The starting design is an antibody Fv set against loops of a BspA family leucine-rich repeat surface protein from Mycoplasma capricolum.

Target: MSNWNTSKVTNMSSMFYDAKLFNKNISKWDISHVTNISKMFWGASSFDQDLSKWNTTSVINFASFSDNQNKNFN

Starting design: VH: EVQLQQSGPELVKPGASVKISCKASGYTSDGDYMNWVKQSHGKSLEWIGDIFVRSGKTSYNQKFKARATLTVDKSSSTAYMELRSLTSEDSAVYYCVKELDEIKPGNSGTVWGTGTTVTVSS VL: DIVMTQSPASLAVSLGQRATISCRASKSLLLLNLNNLHWYQQKPGQPPKLLIYLASRLQSGVPVRFSGSGSGTDFTLNIHPVEEEDVATYYCQHSFELPWTFGSGTKLEIK

In silico complex, binder last:
């Protein structure tokens, strides 16, 4: 998962919605073409990875990305 | 182009219920979210809740949770909001607001409905 | 809930001048270099129309005389030059978390 090629992905909406146990290191994902990350980590209560290096310049919908529990996104 | 057509105006008595429809036309996806928003006359807007079209899973603003029910009928591309136990404070314009799953660069992926006026008469 | 405070409540501006509208959030809306703050225009009898999303990004079809700026808790909508068709009420709105909340609005008039 952490080494998946995401360079052509455009939509990650709700991908880890309510994924209570998910905590894989996805910080190296290329999200430079992603437009929708709404609710991606809403209810992902175990997720604790540093995503500060993500290139979010193409993001359009960022609504309710996280419910702010155990947030380590920067 | 996606458009949202809402049902017509409602005049109801206190204590009654109202069910508002919101029909989507154009391309839609079951990965879409439908939101509902209330606007009282002369006041700001309040978010009521949302529904995920694929699963029917809902989230509600605590202020409305006891009295509001959101549903979808995927076969007709129609979302519904029911509001029960109406009082004069529920007189407002109600909007459906769709978040499109698939978003093209240059737009927000958010579409507003035409609005439905509800008048609760004493 | 995040409280959105707009100022001023109303504003009168001469044609061709600049209108400046402020929005302050009770909590930072900044995450991953994105500010989860949006600006809407609403004319009487119409649904709100999105102008600016993510604080500074112009919605397709919106004139370039509208611009948004700010970060974290403090945001500004600018209209320059103001035109007759800009008479409306303007709202800020966040989608940082649920519930979404809106500012109380700023009515813009031409003097």
């Amino acid at each position: 998962m952490s080494n998946w090629n995401t360079s052509k992905v455009t939509n990650m909406s709700s991908m880890f919605y309510d994924a209570k146990l998910f905590n894989k290191n996805i910080s190296k994902w290329d999200i430079s073409h992603v437009t929708n990350i709404s609710k991606m980590f809403w209810g992902a209560s175990s997720f604790d990875q540093d995503l500060s290096k993500w290139n979010t310049t193409s993001v359009i919908n960022f609504a309710s990305f996280s419910d702010n529990q155990n947030k380590n996104f920067n | 182009e996606v458009q949202l057509q809402q049902s017509g105006p409602e005049l109801v008595k206190p204590g009654a219920s109202v069910k508002i429809s919101c029909k989507a036309s154009g391309y839609t996806s079951d990965g879409d979210y439908m939101n509902w928003v209330k606007q009282s006359h002369g006041k700001s807007l309040e978010w009521i809740g949302d529904i995920f079209v694929r699963s029917g899973k809902t989230s509600y603003n605590q202020k409305f949770k006891a009295r509001a029910t959101l549903t979808v009928d995927k076969s007709s591309s129609t979302a519904y909001m029911e509001l029960r136990s109406l009082t004069s404070e529920d007189s407002a314009v109600y909007y459906c607001v769709k978040e499109l799953d698939e978003i093209k660069p240059g737009n927000s992926g958010t579409v507003w409905g035409t609005g439905t006026t509800v008048t609760v008469s004493s | 809930d995040i409280v959105m405070t707009q100022s001023p409540a109303s504003l009168a501006v001469s044609l061709g001048q600049r209108a400046t509208i402020s929005c302050r959030a009770s909590k930072s809306l900044l995450l991953l270099n994105l500010n989860n703050l949006h600006w809407y225009q609403q004319k009487p009898g119409q649904p709100p129309k999105l102008l600016i999303y993510l604080a500074s990004r112009l919605q397709s079809g919106v004139p370039v005389r509208f611009s948004g700026s700010g970060s974290g808790t403090d945001f500004t909508l600018n209209i320059h030059p103001v035109e007759e068709e800009d008479v409306a009420t303007y709202y800020c709105q966040h989608s940082f978390e649920l519930p979404w909340t809106f500012g109380s609005g700023t009515k813009l008039e031409i003097k």

Residues are numbered sequentially along each chain, and antibody residues are marked heavy or light. All structures and all gains, losses and ties described here are computed, not measured.

The heavy chain meets a polar patch, where heavy Asp50 and Glu99 form salt bridges with target Lys39 and CDR-H3 hydrogen bonds to target Asn11, Thr35 and Asn36. The light chain covers greasier ground: its CDR-L1 leucines lie against target Leu51, Val59, Phe62, Phe65 and Phe73, while CDR-L3 reaches target Trp42 and Ser64.

## Heavy 100

Changing heavy Leu100 to Trp in CDR-H3 gives a variant expected to be a weaker binder. Either residue reaches target Asn36 only through its backbone, so the indole adds no contact. Heavy Glu99 loses its salt bridge and heavy Asp101 its bond to target Asn36, suggesting that the bulk disturbs the loop.

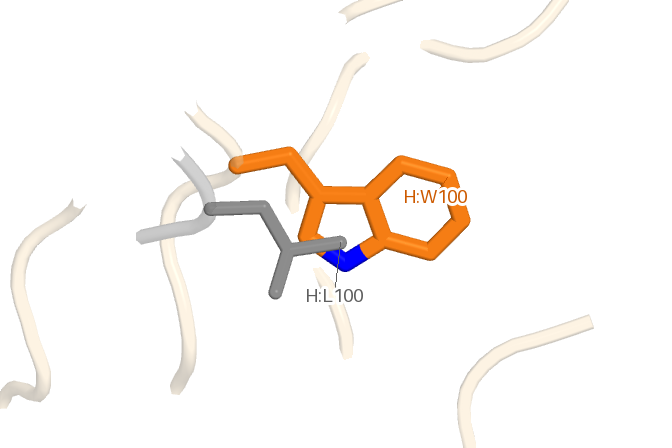
Heavy Leu100 to Trp, with the old side chain gray and the new orange; target residues, blue in other close-ups, are too distant to draw. Dashes in these pictures mark polar contacts in a single prediction; only those that persist from model to model count as bonds in the text.

## Heavy 101 and light 36

With heavy Asp101 to Ser and light Asn36 to Ala, the variant is expected to be a stronger binder and becomes the parent. Heavy Ser101 keeps the backbone bond to target Asn36 but releases target Asn11. Light Ala36, in CDR-L1, still touches target Phe62 but no longer bonds to its backbone. The heavy Glu99 salt bridge also goes. These losses do not explain the gain, and neither change can be credited alone.

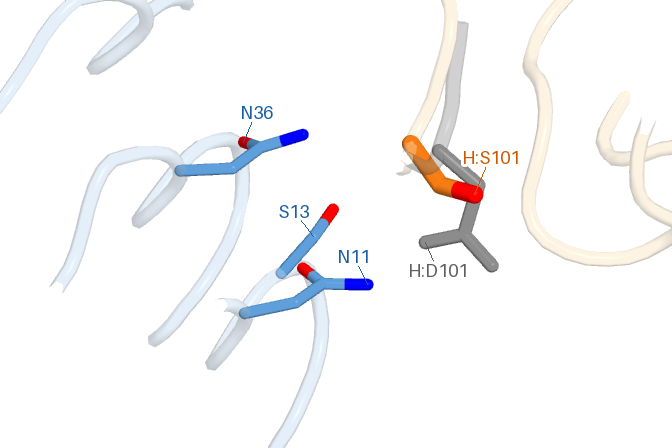
Heavy Asp101 to Ser, beside target Asn11, Ser13 and Asn36.

## Light 57

Light Arg57 to Lys, in CDR-L2, leaves predicted binding about the same. Arginine donates a hydrogen bond to the backbone of target Val59, whereas lysine finds no lasting partner. That bond seems to contribute little, and the parent stays.

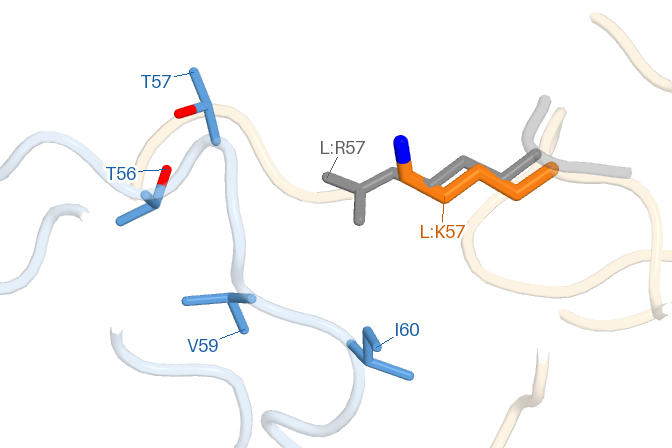
Light Arg57 to Lys, near target Thr56, Val59 and Ile60.

## Light 53

The framework change light Tyr53 to Phe is expected to make little difference. Both rings rest against target Ile60, so the hydroxyl appears dispensable. The parent keeps tyrosine.

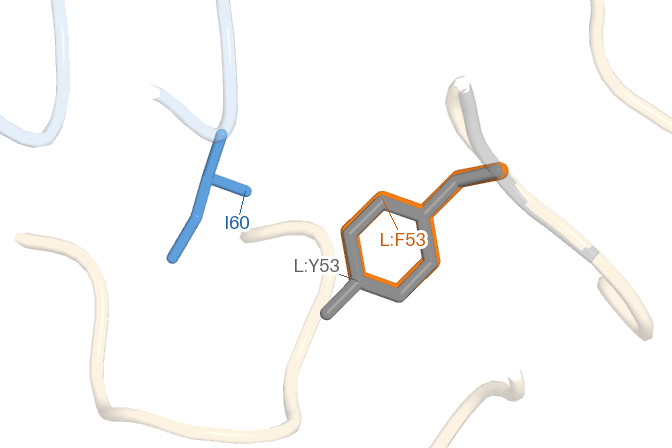
Light Tyr53 to Phe, beside target Ile60.

## Heavy 103

Heavy Ile103 to Met, in CDR-H3, is expected to bind about as well as the parent. Isoleucine touches target Asn36 and Ile60, and the longer, flexible methionine adds target Thr35 and Asn61. The wider reach brings no advantage, so the change is dropped.

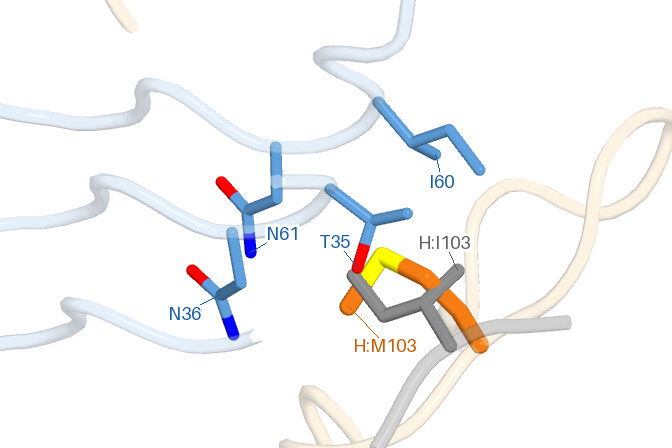
Heavy Ile103 to Met, among target Thr35, Asn36, Ile60 and Asn61.

## Heavy 103 again

Heavy Ile103 to Pro yields what is expected to be a stronger binder, and it is carried forward. Proline keeps the contacts with target Asn36 and Ile60, and both touches target Thr35 and forms a backbone hydrogen bond with it. Next door, heavy Glu102 gains a bond to target Thr10. Proline's ring restricts the backbone and may hold the loop in a shape that fits.

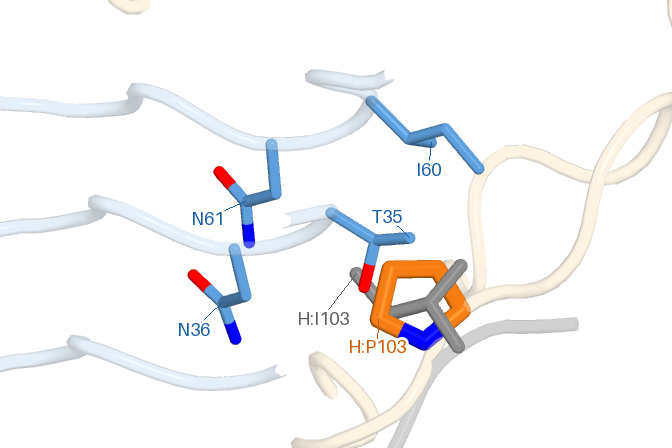
Heavy Ile103 to Pro, among target Thr35, Asn36, Ile60 and Asn61.

## Heavy 104 and light 32

Combining heavy Lys104 to Ser with light Leu32 to Asn is expected to give a weaker binder. Either heavy residue merely grazes target Ile60. Light Leu32 nestles against target Leu51, Thr56 and Phe65, while asparagine bonds to Thr56 and touches Phe73 instead. Placing an amide in this hydrophobic patch is the likelier cost, though it is not tested alone.

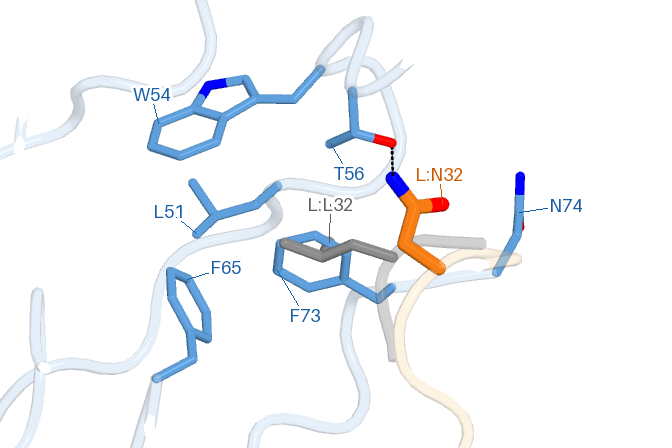
Light Leu32 to Asn, near target Leu51, Thr56, Phe65 and Phe73.

## Light 36

When light Ala36 is changed to Thr, the variant is expected to be a weaker binder. Both residues touch target Phe62, and light Leu32 now does too, so lost contact is not the explanation. A branched, polar side chain may fit less comfortably beside the ring than a methyl group.

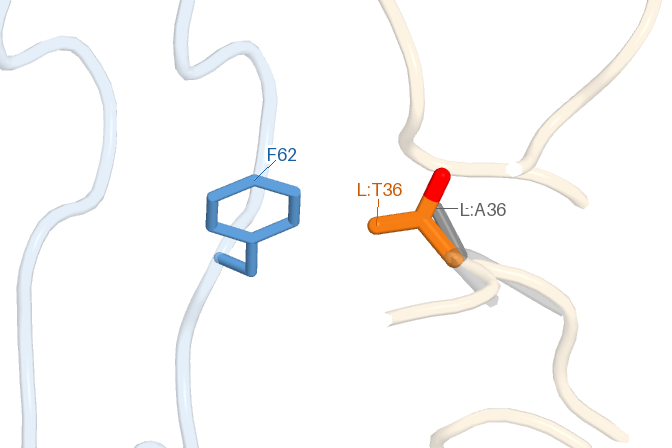
Light Ala36 to Thr, beside target Phe62.

## Light 98

Light Leu98 to Tyr, in CDR-L3, is expected to produce a stronger binder and becomes the parent. Tyrosine retains leucine's contacts with target Trp42 and Ser64 and extends to target Lys39; an aromatic ring plausibly suits both an indole and a lysine's long chain. Light Trp100 now touches target Ala63 and bonds to Ser64, and the salt bridge to target Lys39 passes from heavy Asp50 to heavy Glu99.

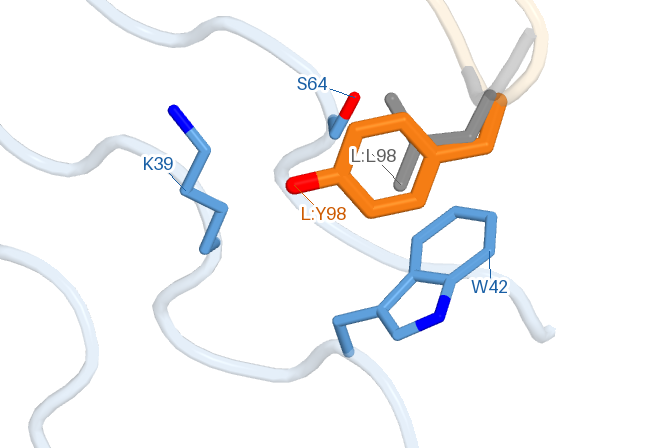
Light Leu98 to Tyr, with target Lys39, Trp42 and Ser64.

## Heavy 33 and 59

Heavy Tyr33 to Ala, in CDR-H1, together with heavy Ser59 to Gly, in CDR-H2, is expected to make a weaker binder. Alanine loses tyrosine's hydrogen bond to target Ser14 and most of its contact with target Lys39, while glycine loses serine's bond to target Tyr17. Heavy Phe52 now touches target Ser14 and Lys39, and the heavy Asp50 salt bridge returns, apparently without making up the loss.

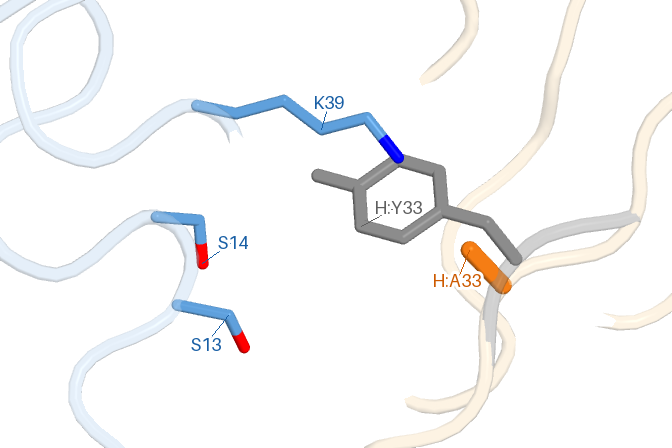
Heavy Tyr33 to Ala, near target Ser13, Ser14 and Lys39.

## Heavy 33 and 103

The variant with heavy Tyr33 to Ser and heavy Pro103 to Glu is expected to be a much weaker binder. Serine bonds to target Lys39 but lacks the ring that lay along it. Glutamate bonds to target Asn36, leaves Thr35 and puts a charge beside nonpolar Ile60. Heavy Glu99, Ser101 and Glu102 lose hydrogen bonds, suggesting that CDR-H3 is unseated, though either change could contribute.

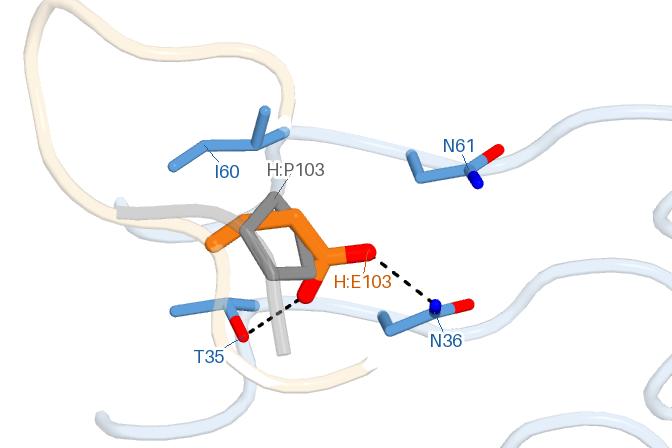
Heavy Pro103 to Glu, among target Thr35, Asn36, Ile60 and Asn61.

## Light 96

Light Phe96 to Leu, in CDR-L3, has little effect on expected binding and is not kept. Leucine preserves the contact with target Gln69 and adds a backbone hydrogen bond to it. An aromatic ring seems unnecessary here.

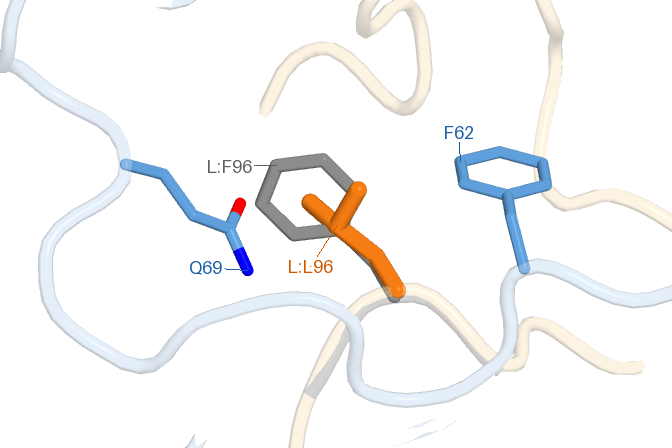
Light Phe96 to Leu, near target Phe62 and Gln69.

## Light 96 again

With light Phe96 to Tyr, predicted binding stays level with the parent. Tyrosine leaves target Gln69 and only brushes Ser64, Phe65, Ser66 and Asn68. The Gln69 contact therefore appears to matter little, and phenylalanine remains.

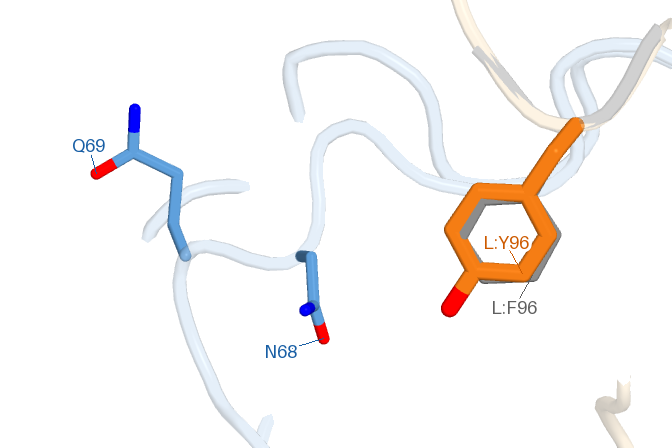
Light Phe96 to Tyr, near target Asn68 and Gln69.

## Light 36 and 54

Pairing light Ala36 to Leu with light Leu54 to Met gives a variant expected to be a much weaker binder. Both positions still touch target Phe62, but the methionine, in CDR-L2, loses target Ile60, as does light Tyr53. Crowding at light 36 would fit the threonine result, although the two changes cannot be separated.

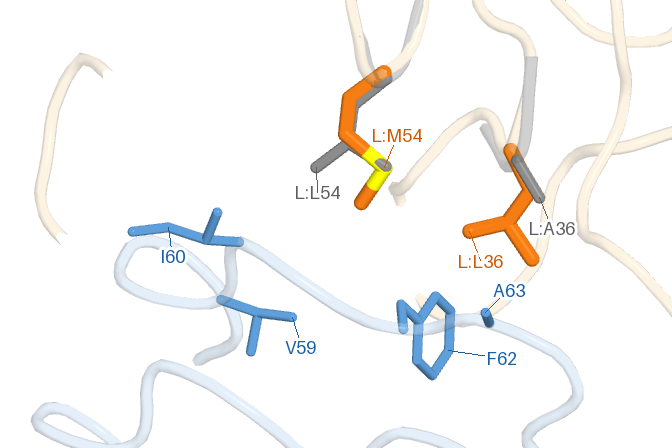
Light Ala36 to Leu and light Leu54 to Met, around target Val59, Ile60, Phe62 and Ala63.

## Light 57 again

Light Arg57 to Val is expected to be neither a stronger nor a weaker binder. The bond to target Val59 disappears, as with lysine, and this time the positive charge goes too. Neither looks essential, and the parent is unchanged.

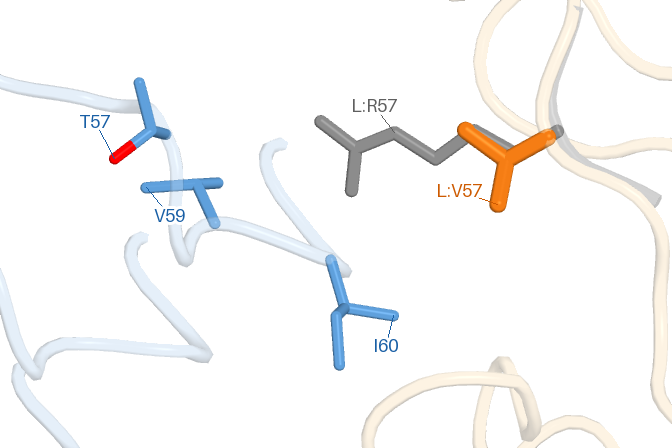
Light Arg57 to Val, near target Thr57, Val59 and Ile60.

## Light 95

Changing light Ser95 to Met in CDR-L3 leaves expected binding much as it was. Both residues touch target Ala63 and bond backbone to backbone with target Ser64, an interaction that needs no particular side chain. Serine stays.

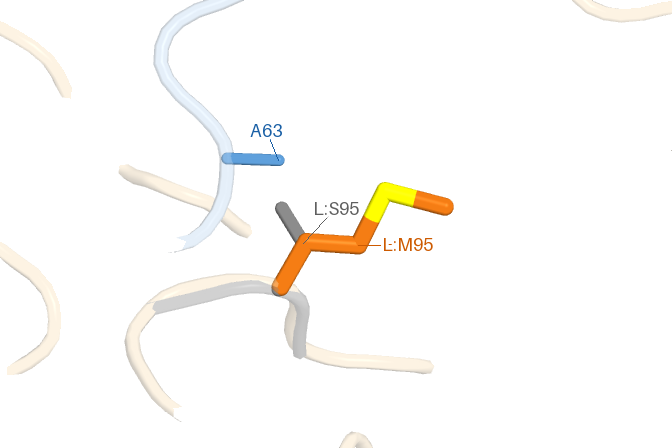
Light Ser95 to Met, beside target Ala63.

## Heavy 103 and light 98

Heavy Pro103 to Ala with light Tyr98 to Phe is expected to be a weaker binder. Alanine keeps target Ile60 but loses Thr35, and heavy Glu102 releases target Thr10. Phenylalanine retains tyrosine's contacts with target Lys39, Trp42 and Ser64. This points toward the loss of proline, though the missing hydroxyl may also matter.

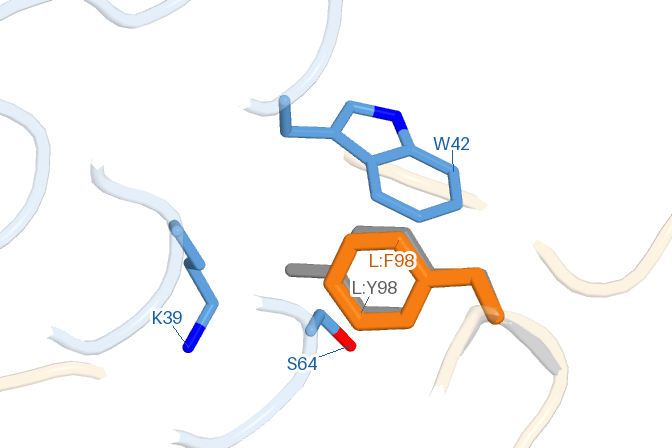
Light Tyr98 to Phe, with target Lys39, Trp42 and Ser64.

## The resulting design

The best design carries heavy Asp101 to Ser, heavy Ile103 to Pro, light Asn36 to Ala and light Leu98 to Tyr. It is expected to be a much stronger binder than the start, and its interface is modelled with confidence.

Final design: VH: EVQLQQSGPELVKPGASVKISCKASGYTSDGDYMNWVKQSHGKSLEWIGDIFVRSGKTSYNQKFKARATLTVDKSSSTAYMELRSLTSEDSAVYYCVKELSEPKPGNSGTVWGTGTTVTVSS VL: DIVMTQSPASLAVSLGQRATISCRASKSLLLLNLNALHWYQQKPGQPPKLLIYLASRLQSGVPVRFSGSGSGTDFTLNIHPVEEEDVATYYCQHSFEYPWTFGSGTKLEIK

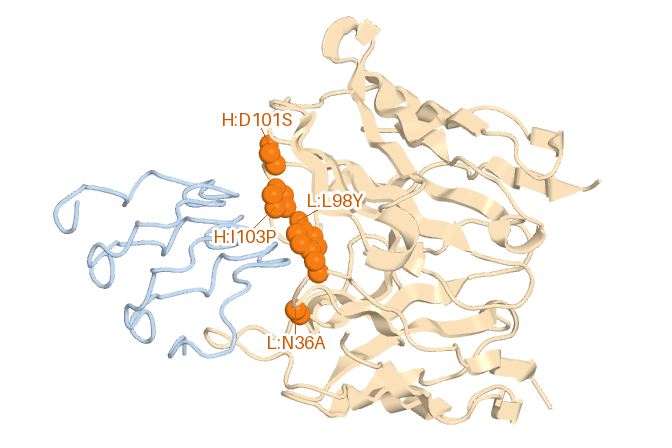
The final complex, with the target pale blue, the antibody pale orange and the changed side chains as orange spheres.

On the polar side, the predictions favor proline at heavy 103 against target Thr35 and Ile60, and tyrosine at light 98 spanning target Lys39 and Trp42. Heavy Tyr33 and Glu99 also engage target Lys39, and heavy Ser101 holds target Asn36 through its backbone. On the hydrophobic side, the predictions favor alanine at light 36 beside target Phe62, with leucines at light 32 and 54 covering target Leu51, Phe65 and Ile60. Support for heavy 33 and 101 and light 32 and 54 comes only from paired changes.

Light 57, 95 and 96 tolerate the substitutions tried, and light 53 accepts either ring. The predictions argue against tryptophan at heavy 100 and threonine at light 36 and, less certainly, against leucine at light 36, a polar residue at light 32, a charge at heavy 103 or a small residue at heavy 33.